A tryptophan lay on a strand of the target, a DUF5675 domain-containing protein from Orenia, in a site it shared with a loop tyrosine, a lysine and several acidic side chains. An antibody Fv was mutated against this site, and each design was compared with the incumbent, the best so far. All structures and binding effects here were computed estimates, and only experiments could confirm them.

Target sequence: MNEIRVIRKEESEESILGEIYVDGEKVGYTLERTWKNNLPNESCIPPGEYKAFIKKKETSRWSYDVIQLEDVFKRTAIQIHVGNYPDDTQGCILVGKGKGKDAVWSSRDAFEELMSKIDSEELKVIVEYDNKKKRG

Starting Fv: VH: QVQLVQSGAEVKKPGASVKVSCKASGYTFTDYYMHWVRQAPGQGLEWMGEIKPKYGRTNYNEKFKSRVTMTRDTSTSTVYMELSSLRSEDTAVYYCARKSENDAFDLWGQGTTVTVSS VL: DIQMTQSPSSLSASVGDRVTITCRASQGIGSSLAWYQQKPGKAPKLLIYSASRLETGVPSRFSGSGSGTDFTFTISSLQPEDIATYYCQQYLSLPFTFGQGTKLEIK

The predicted pose of the binder on its target:
């Protein structure tokens, strides 16, 4: 089983910037929308552990395979996919090799590196906040 | 036919503004970032900024940020780049370019020559 | 800003020659690098993205390699129609930046 870990690091009014790891190895950065009470199309998803699978491009709206999370509370079609800004997602997780203010860059390269490290039919995505940044 | 078609050549005096258009056809205009890149005579390529046509979000190269404005009209599938307070060193060919899903510029307009002379 | 430095700035070669152009980034960019061909009076044309991936429709005599800071572009057998200026470009971070170009001529 491969384990993808998304660690949320910085939150602004528009986005959450984080880091993404596969089996403990850092691949790059993440960008998500802010928390809006789990509202569909508006909010990032609750933190937690999710089973995930590779959704093939043949059954998807994307021209490439994506990672889809299963059983996200009150949400559907939550995926890890390419994009640069919060407006490029409705609550999915975007990845990049670089980051900027409310942005990630070189998203396709980051996503392809992520996919290249998946070698198991069983996949888990863990979404969590960085506890080292936690204070009142 | 997938293409970007830009407006025609412009001759301007120092201190004026220029607005160059770039009309997209043959693909879904709102799905792709549009970038502007310029090339001074005999020089290399210089990135000026980008716009996402769907939402109008822009990011500008800091060098141009005070003088450049990028806009779009989704009803005509057209992006615009306006450069104000023109100087002679702004004489260049200005290109629009689409960023592909692979993050590179896979489609370019034909270029618009802007000449700034007193 | 990430500076991109190409070498050489110009070269002259014969039809059939192997041509090599290098590009160096001022800091690591992974594989977030593209190569463009620009013929006189024309817009640039994408040849290679992700450092080594050939764009659809581009002849197989063109290739790219490298990662990190050092990149190489190769034409395995120079053809007359390859006369152009070639540019590398990083797309890891804004502002996107280009090398200064390499002008290739046929002798």
């Amino acid at each position: 089983m491969n384990e993808i870990r998304v660690i949320r690091k910085e939150e602004s009014e528009e986005s959450i910037l984080g880091e993404i790891y596969v089996d403990g190895e850092k691949v790059g950065y993440t960008l998500e929308r802010t928390w809006k009470n789990n509202l569909p199309n508006e909010s990032c998803i609750p933190p937690g552990e999710y089973k995930a699978f590779i959704k093939k491009k043949e059954t998807s709206r994307w021209s490439y395979d994506v990672i889809q999370l299963e059983d996200v509370f009150k949400r559907t079609a939550i995926q890890i996919h390419v994009g640069n800004y919060p407006d490029d997602t409705q609550g999915c997780i975007l990845v990049g090799k670089g980051k900027g203010k409310d942005a990630v860059w070189s998203s396709r390269d980051a996503f392809e590196e992520l996919m290249s490290k998946i070698d198991s039919e069983e996949l888990k995505v863990i979404v969590e906040y960085d506890n080292k940044k936690k204070r009142g | 036919q997938v293409q970007l078609v830009q407006s025609g050549a412009e001759v301007k005096k120092p201190g004026a503004s220029v607005k160059v258009s770039c009309k997209a056809s043959g693909y879904t205009f709102t799905d792709y970032y549009m970038h502007w890149v310029r090339q001074a005579p005999g020089q290399g390529l210089e990135w000026m900024g980008e716009i996402k046509p769907k939402y109008g979000r822009t990011n500008y190269n800091e060098k141009f940020k005070s003088r450049v404005t990028m806009t779009r009209d989704t009803s005509t599938s057209t992006v615009y780049m306006e450069l104000s307070s023109l100087r002679s060193e702004d004489t260049a060919v200005y290109y629009c370019a689409r960023k592909s899903e692979n993050d590179a510029f896979d489609l370019w307009g034909q270029g618009t020559t802007v000449t700034v002379s007193s | 800003d990430i500076q991109m430095t190409q070498s050489p700035s110009s070269l002259s070669a014969s039809v059939g020659d192997r041509v090599t152009i290098t590009c160096r980034a001022s800091q690591g960019i992974g594989s977030s690098l593209a190569w463009y061909q620009q013929k006189p009076g024309k817009a640039p044309k994408l040849l290679i993205y992700s450092a080594s991936r050939l764009e659809t429709g581009v002849p197989s005599r063109f290739s790219g390699s490298g990662s990190g800071t050092d990149f190489t572009f190769t034409i395995s057998s120079l053809q007359p129609e390859d006369i152009a200026t070639y540019y590398c470009q990083q797309y890891l971070s804004l502002p996107f930046t280009f090398g200064q170009g390499t002008k290739l001529e046929i002798k």

Residues are numbered sequentially along each chain, without an antibody numbering scheme. Binder residues are marked VH or VL.

## Design 1: VL Gly30Asp

VL Gly30, in CDR-L1, made no steady contact with the target. Once Gly30Asp was introduced, the Fv became a far tighter binder in the prediction, and this design became the incumbent. The aspartate lay against target Lys97 and formed a salt bridge with it. The gain probably came from giving an idle position a charge complementary to its neighbour.

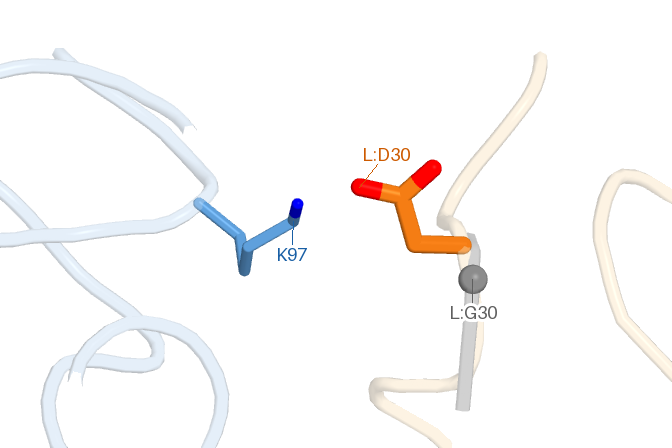
VL Gly30Asp beside target Lys97, with the old residue gray, the new one orange and the target blue. Here and below, any dashes link polar atoms that lie close in one sampled model; the description keeps to bonds found in a majority of the models.

## Design 2: VL Tyr91Asn, Ser93Tyr and Leu94Gln

In CDR-L3, VL Tyr91 rested on target Ser106 and hydrogen-bonded to Asp109, VL Ser93 grazed target Trp105, and VL Leu94 packed against that tryptophan. In the calculations, mutating all three appeared to compromise binding severely. No reliable pose emerged. Replacing two packing side chains with polar amides may have been costly, but no single mutation could be blamed.

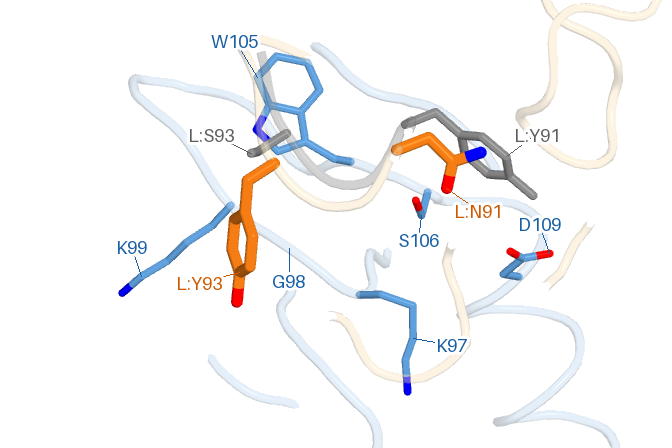
VL Tyr91Asn and Ser93Tyr, with target Lys97, Trp105, Ser106 and Asp109.

## Design 3: VL Leu92Ile

VL Leu92, also in CDR-L3, lay against target Lys97 and Gly98. Binding was evaluated for Leu92Ile, which was predicted to help, and the mutation was carried forward. Isoleucine kept the Lys97 contact but no longer packed on Gly98, so the contacts did not explain the gain. Its branching near the backbone may have suited the loop's shape.

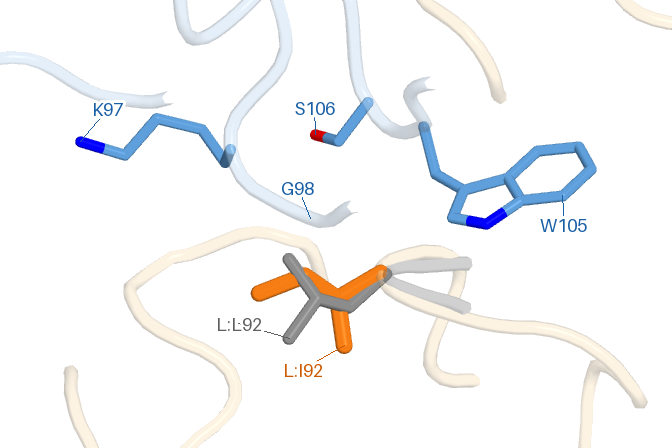
VL Leu92Ile, with target Lys97, Gly98, Trp105 and Ser106.

## Design 4: VH Arg57Glu, VH Asn102Glu and VL Ile92Phe

VH Arg57, in CDR-H2, formed salt bridges with target Glu14 and Asp87 and leaned on Tyr85. VH Asn102, in CDR-H3, brushed target Arg108, while VL Ile92 packed against target Lys97. Against these three mutations, the incumbent was predicted to remain much the better binder. The variant could not be placed with confidence. Reversing a charge that faced acidic residues was a plausible cause, though the other mutations may have contributed.

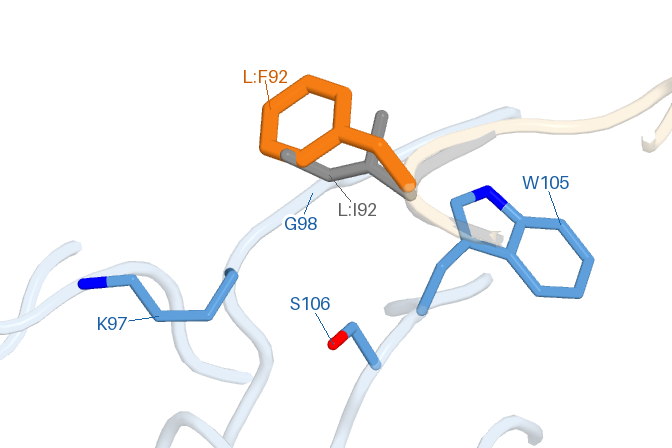
VL Ile92Phe laid onto the earlier design's pose, with target Lys97, Gly98, Trp105 and Ser106.

## Design 5: VH Lys99Arg, Asn102Ser and Asp103Glu

In CDR-H3, VH Lys99 hydrogen-bonded to target Asn84, and VH Asn102 skimmed target Arg108. VH Asp103 sat against target Ser106 and hydrogen-bonded to the backbone of Ser107 and Arg108. The three mutations left the Fv a much weaker binder in the model.

VH Arg99 kept the Asn84 bond, and VH Ser102 made only glancing contacts. VH Glu103 packed and hydrogen-bonded along target Ser106 to Arg108, but VL Tyr91 lost its packing on Ser106. The longer acid may have crowded this stretch, although it was not tested alone.

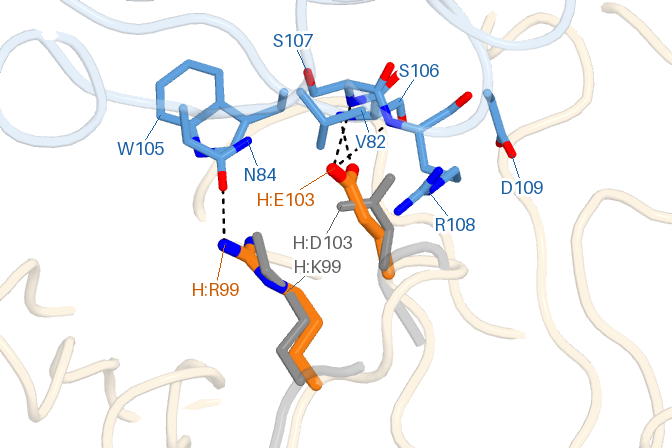
VH Asp103Glu and Lys99Arg, with target Asn84, Ser106, Ser107 and Arg108.

## Design 6: VH Tyr55Arg

VH Tyr55, in CDR-H2, packed against target Asp87 and hydrogen-bonded to its backbone. With Tyr55Arg in place, the Fv became a weaker binder by prediction. Arginine still lay against Asp87 and formed a salt bridge, but the backbone bond disappeared. A flexible ion pair apparently did not repay the loss of the ring and its hydroxyl.

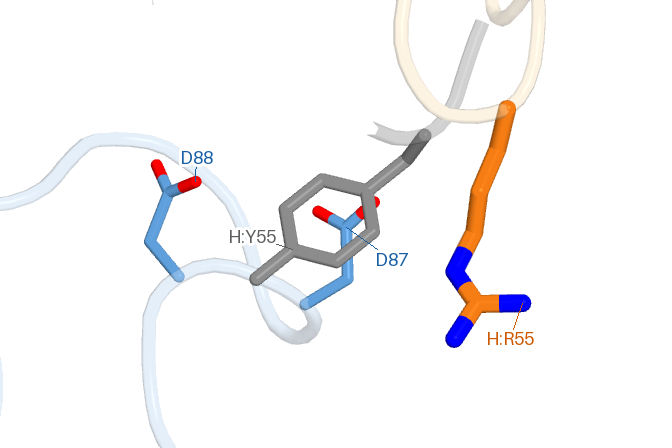
VH Tyr55Arg, with target Asp87 and Asp88.

## Design 7: VH Lys99Arg

Here VH Lys99, the hydrogen-bond partner of target Asn84, was mutated alone. Computationally, Lys99Arg appeared to be about neutral, and the incumbent stayed. Arginine made the same bond, suggesting that either basic donor would serve. The loss in design 5 therefore probably involved its other mutations.

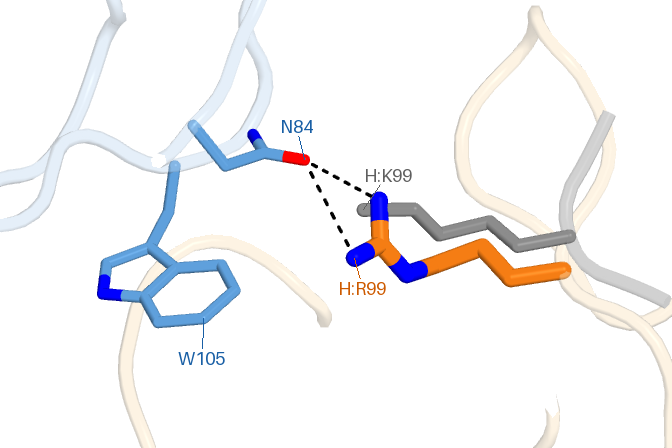
VH Lys99Arg, with target Asn84 and Trp105.

## Design 8: VH Lys99Arg, VL Leu33Val and VL Ser93Gly

VH Lys99 bonded to target Asn84, VL Leu33 in CDR-L1 had no lasting target contact, and VL Ser93 only grazed target Trp105. When evaluated together, the three mutations improved predicted binding, and all entered the incumbent.

Each position behaved much as before, but VH Glu50, in CDR-H2, now packed against target Trp105. Since Lys99Arg alone had been neutral, one or both smaller VL residues may have let the loops settle more favorably. Their contributions were not separated.

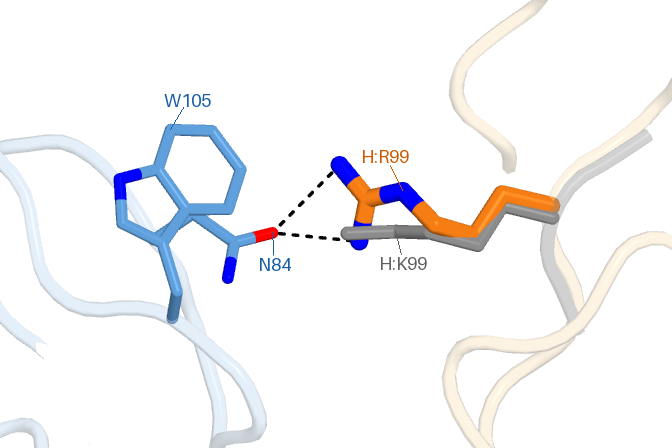
VH Lys99Arg within the triple mutant, with target Asn84 and Trp105.

## Design 9: VL Phe96Leu

VL Phe96, in CDR-L3, packed against target Trp105. Faced with Phe96Leu, the incumbent was predicted to be the better binder by a wide margin. Leucine made no steady target contact, and VH Glu50 also lost its packing on Trp105. Hydrophobicity alone seemed insufficient, as the tryptophan probably needed the reach and flat face of a ring.

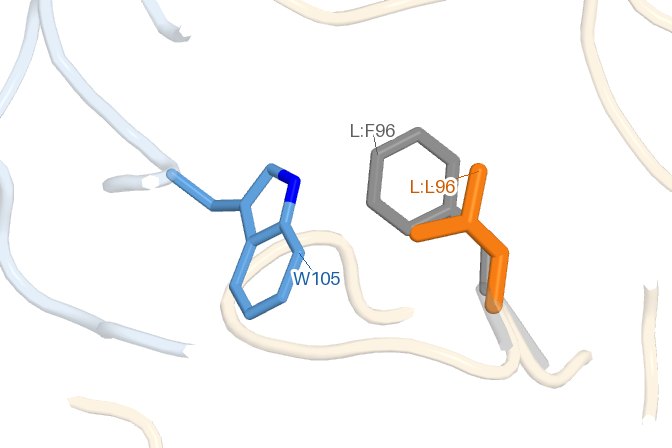
VL Phe96Leu beside target Trp105.

## Design 10: VL Ile92Arg

VL Ile92 rested against target Lys97. Ile92Arg left the Fv a far weaker predicted binder, with no dependable pose to inspect. A long, positive side chain beside the lysine may have repelled it and spoiled the close packing that isoleucine supplied.

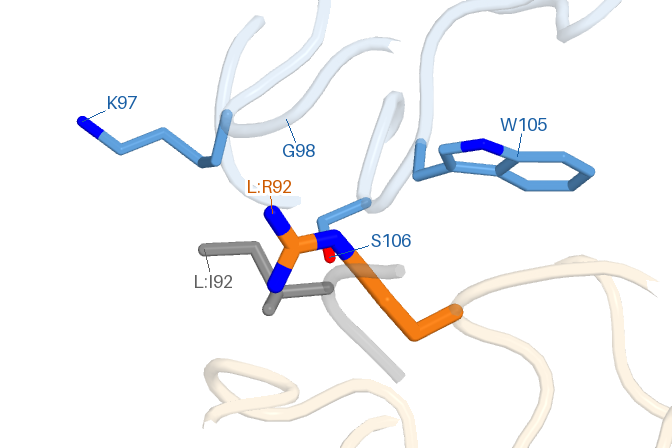
VL Ile92Arg, with target Lys97, Gly98, Trp105 and Ser106.

## Design 11: VL Tyr91His

VL Tyr91 packed on target Ser106 while hydrogen-bonding to Asp109. Once Tyr91His was introduced, the modelled binding became much weaker. Histidine lost both interactions, leaving a backbone hydrogen bond with Ser106. CDR-H3 made new contacts with target Trp105 and Arg108, but packing on Tyr85 and Ser106 was lost from VH. Tyrosine's length and hydroxyl were probably needed to reach Asp109, which would also fit the asparagine in design 2.

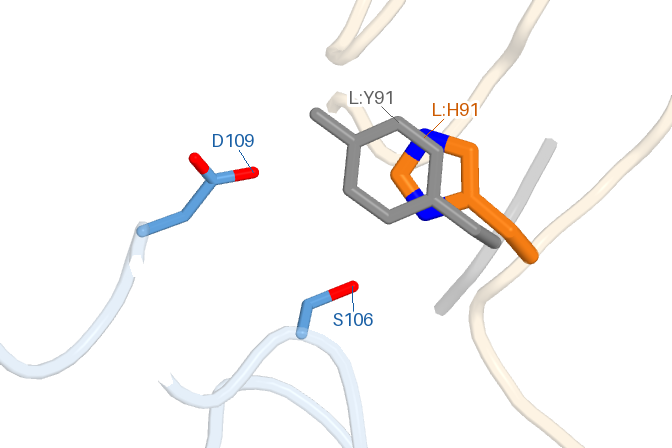
VL Tyr91His, with target Ser106 and Asp109.

## Design 12: VH Tyr33Glu

VH Tyr33, in CDR-H1, lay against target Tyr85 and hydrogen-bonded to Asp88. According to the prediction, Tyr33Glu greatly compromised binding. Glutamate merely brushed target Asn84, Tyr85 and Trp105, and VH Tyr55 lost its backbone bond to target Asp87. The mutation removed a ring and a hydrogen-bond donor while bringing negative charge toward an acidic patch, and each likely cost something.

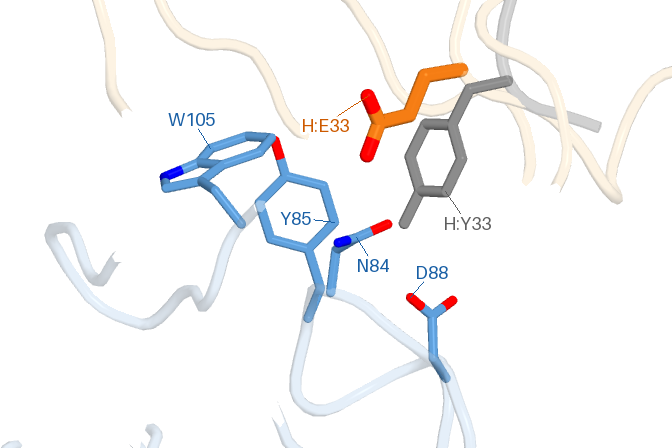
VH Tyr33Glu, with target Asn84, Tyr85, Asp88 and Trp105.

## Design 13: VL Ser32Tyr

VL Ser32, in CDR-L1, hydrogen-bonded to target Ser106 and Asp109. Binding was computed for Ser32Tyr, which hurt it badly. The pose shifted, with the tyrosine packing against target Lys99 and Trp105 and bonding to the Lys99 backbone. VH Glu50 lost its bond to target Tyr85, and VH Lys52 its salt bridge with target Asp88. The ring was probably too large for the serine's space, displacing the Fv.

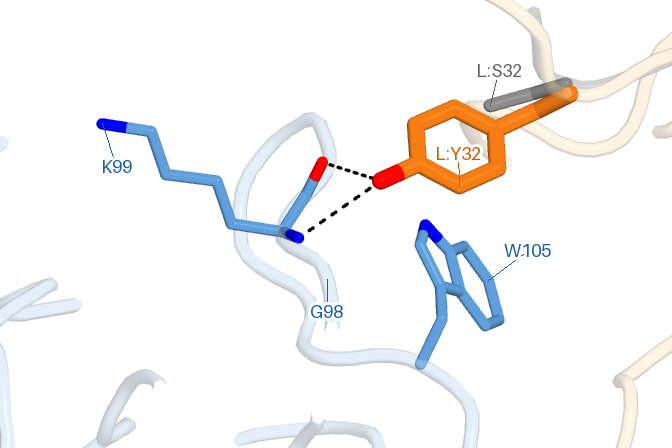
VL Ser32Tyr with the old binder laid onto the new pose, near target Gly98, Lys99 and Trp105.

## Design 14: VH Tyr55Asn, VH Asn102Ser and VL Ile92Leu

VH Tyr55 engaged target Asp87 and its backbone, VH Asn102 skimmed target Arg108, and VL Ile92 packed against target Lys97. Set against these mutations, the incumbent was expected to bind far better.

VH Asn55 hydrogen-bonded to Asp87 without packing on it, VH Ser102 still skimmed Arg108, and VL Leu92 regained contact with target Gly98. VH Lys52 gained a salt bridge to Asp87, while VH Arg57 lost its bridge to target Glu14. Designs 3 and 6 suggested that giving up the isoleucine and the tyrosine could both have contributed.

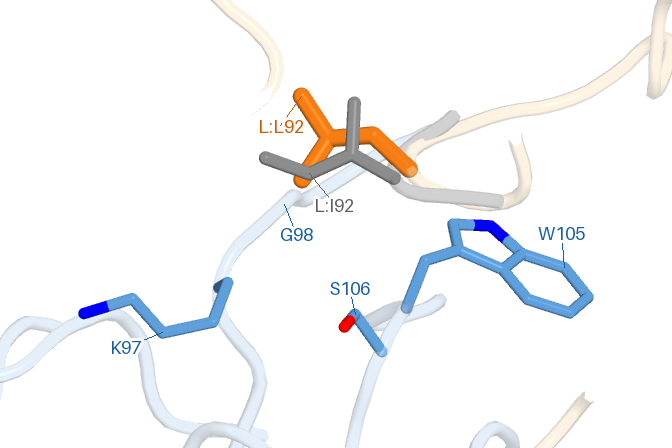
VL Ile92Leu, with target Lys97, Gly98, Trp105 and Ser106.

## Design 15: VL Ser31Glu

VL Ser31, in CDR-L1, made only fleeting contact with target Asp109. Ser31Glu left the Fv a much poorer binder in the calculations. Glutamate stayed just as peripheral, and VH Glu50 no longer packed on target Trp105, which hardly explained so large a loss. Repulsion from Asp109 was possible: unlike VL Asp30, this acid found no positive partner.

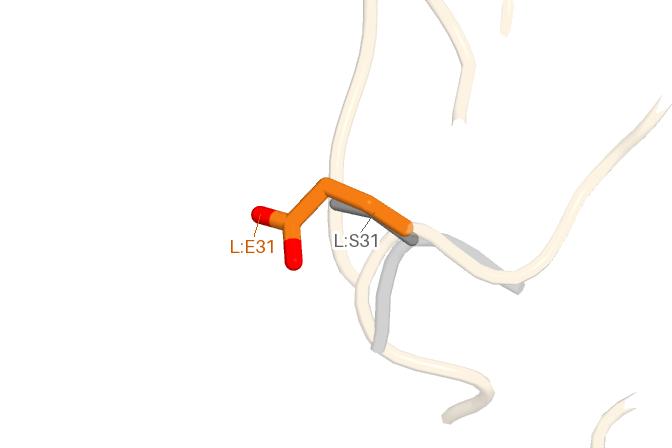
VL Ser31Glu, with no target residue near enough to be drawn.

## Design 16: VH Tyr33Trp

VH Tyr33 combined packing on target Tyr85 with a hydrogen bond to Asp88. Once Tyr33Trp was introduced, predicted binding fell steeply. Tryptophan preserved the packing but lost the bond, and VH Glu50 came away from target Trp105. Together with Tyr33Glu, this suggested that the position needed both a ring of the right size and a well-placed hydroxyl.

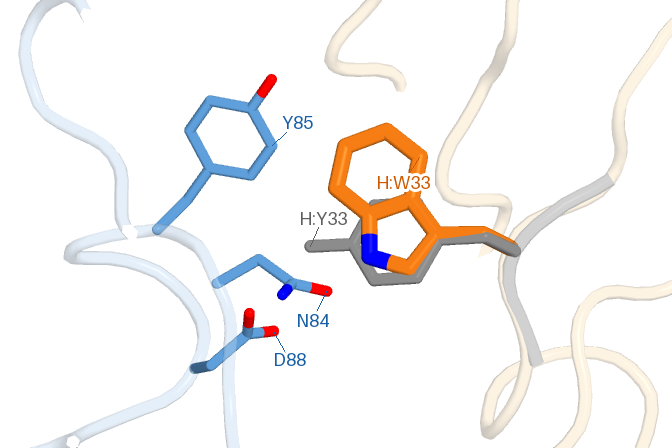
VH Tyr33Trp, with target Asn84, Tyr85 and Asp88.

## The resulting Fv

Design 8 was the best overall, carrying VH Lys99Arg and VL Gly30Asp, Leu33Val, Leu92Ile and Ser93Gly. It was predicted to bind far better than the starting Fv, with a confidently modelled interface.

Final Fv: VH: QVQLVQSGAEVKKPGASVKVSCKASGYTFTDYYMHWVRQAPGQGLEWMGEIKPKYGRTNYNEKFKSRVTMTRDTSTSTVYMELSSLRSEDTAVYYCARRSENDAFDLWGQGTTVTVSS VL: DIQMTQSPSSLSASVGDRVTITCRASQGIDSSVAWYQQKPGKAPKLLIYSASRLETGVPSRFSGSGSGTDFTFTISSLQPEDIATYYCQQYIGLPFTFGQGTKLEIK

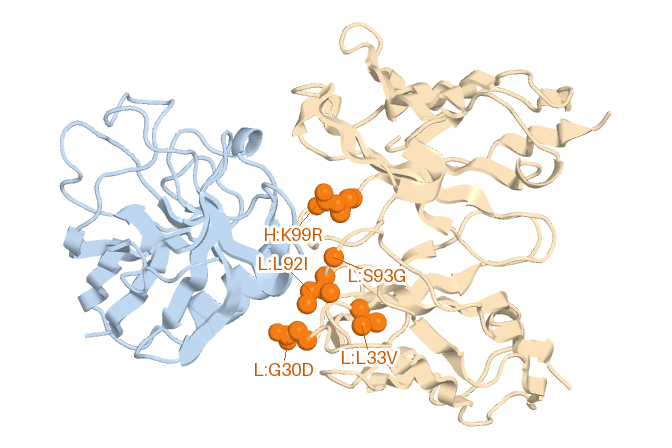
The final complex, with the target pale blue, the binder pale orange and side chains that differ from the start as orange spheres.

## What the target wanted

Around target Lys97, the predictions favored an acid at VL 30 and isoleucine at VL 92. Target Trp105 was best served by the ring of VL Phe96, alongside VL Leu94. At target Ser106 and Asp109, they favored small VL Ser32 and long VL Tyr91, with VH Asp103 holding the nearby backbone.

On the acidic side, the models preferred tyrosines at VH 33 and VH 55, which both packed and hydrogen-bonded. VH Lys52 and Arg57 supplied positive charge for target Asp88, Asp87 and Glu14, and either lysine or arginine at VH 99 suited target Asn84.

The predictions argued against acids near target Asp88 or Asp109, positive charge at VL 92, bulk at VL 32, and replacing the interface rings tested, even with other rings. The largest predicted gain came from giving an unused position a complementary charge while leaving established contacts in place.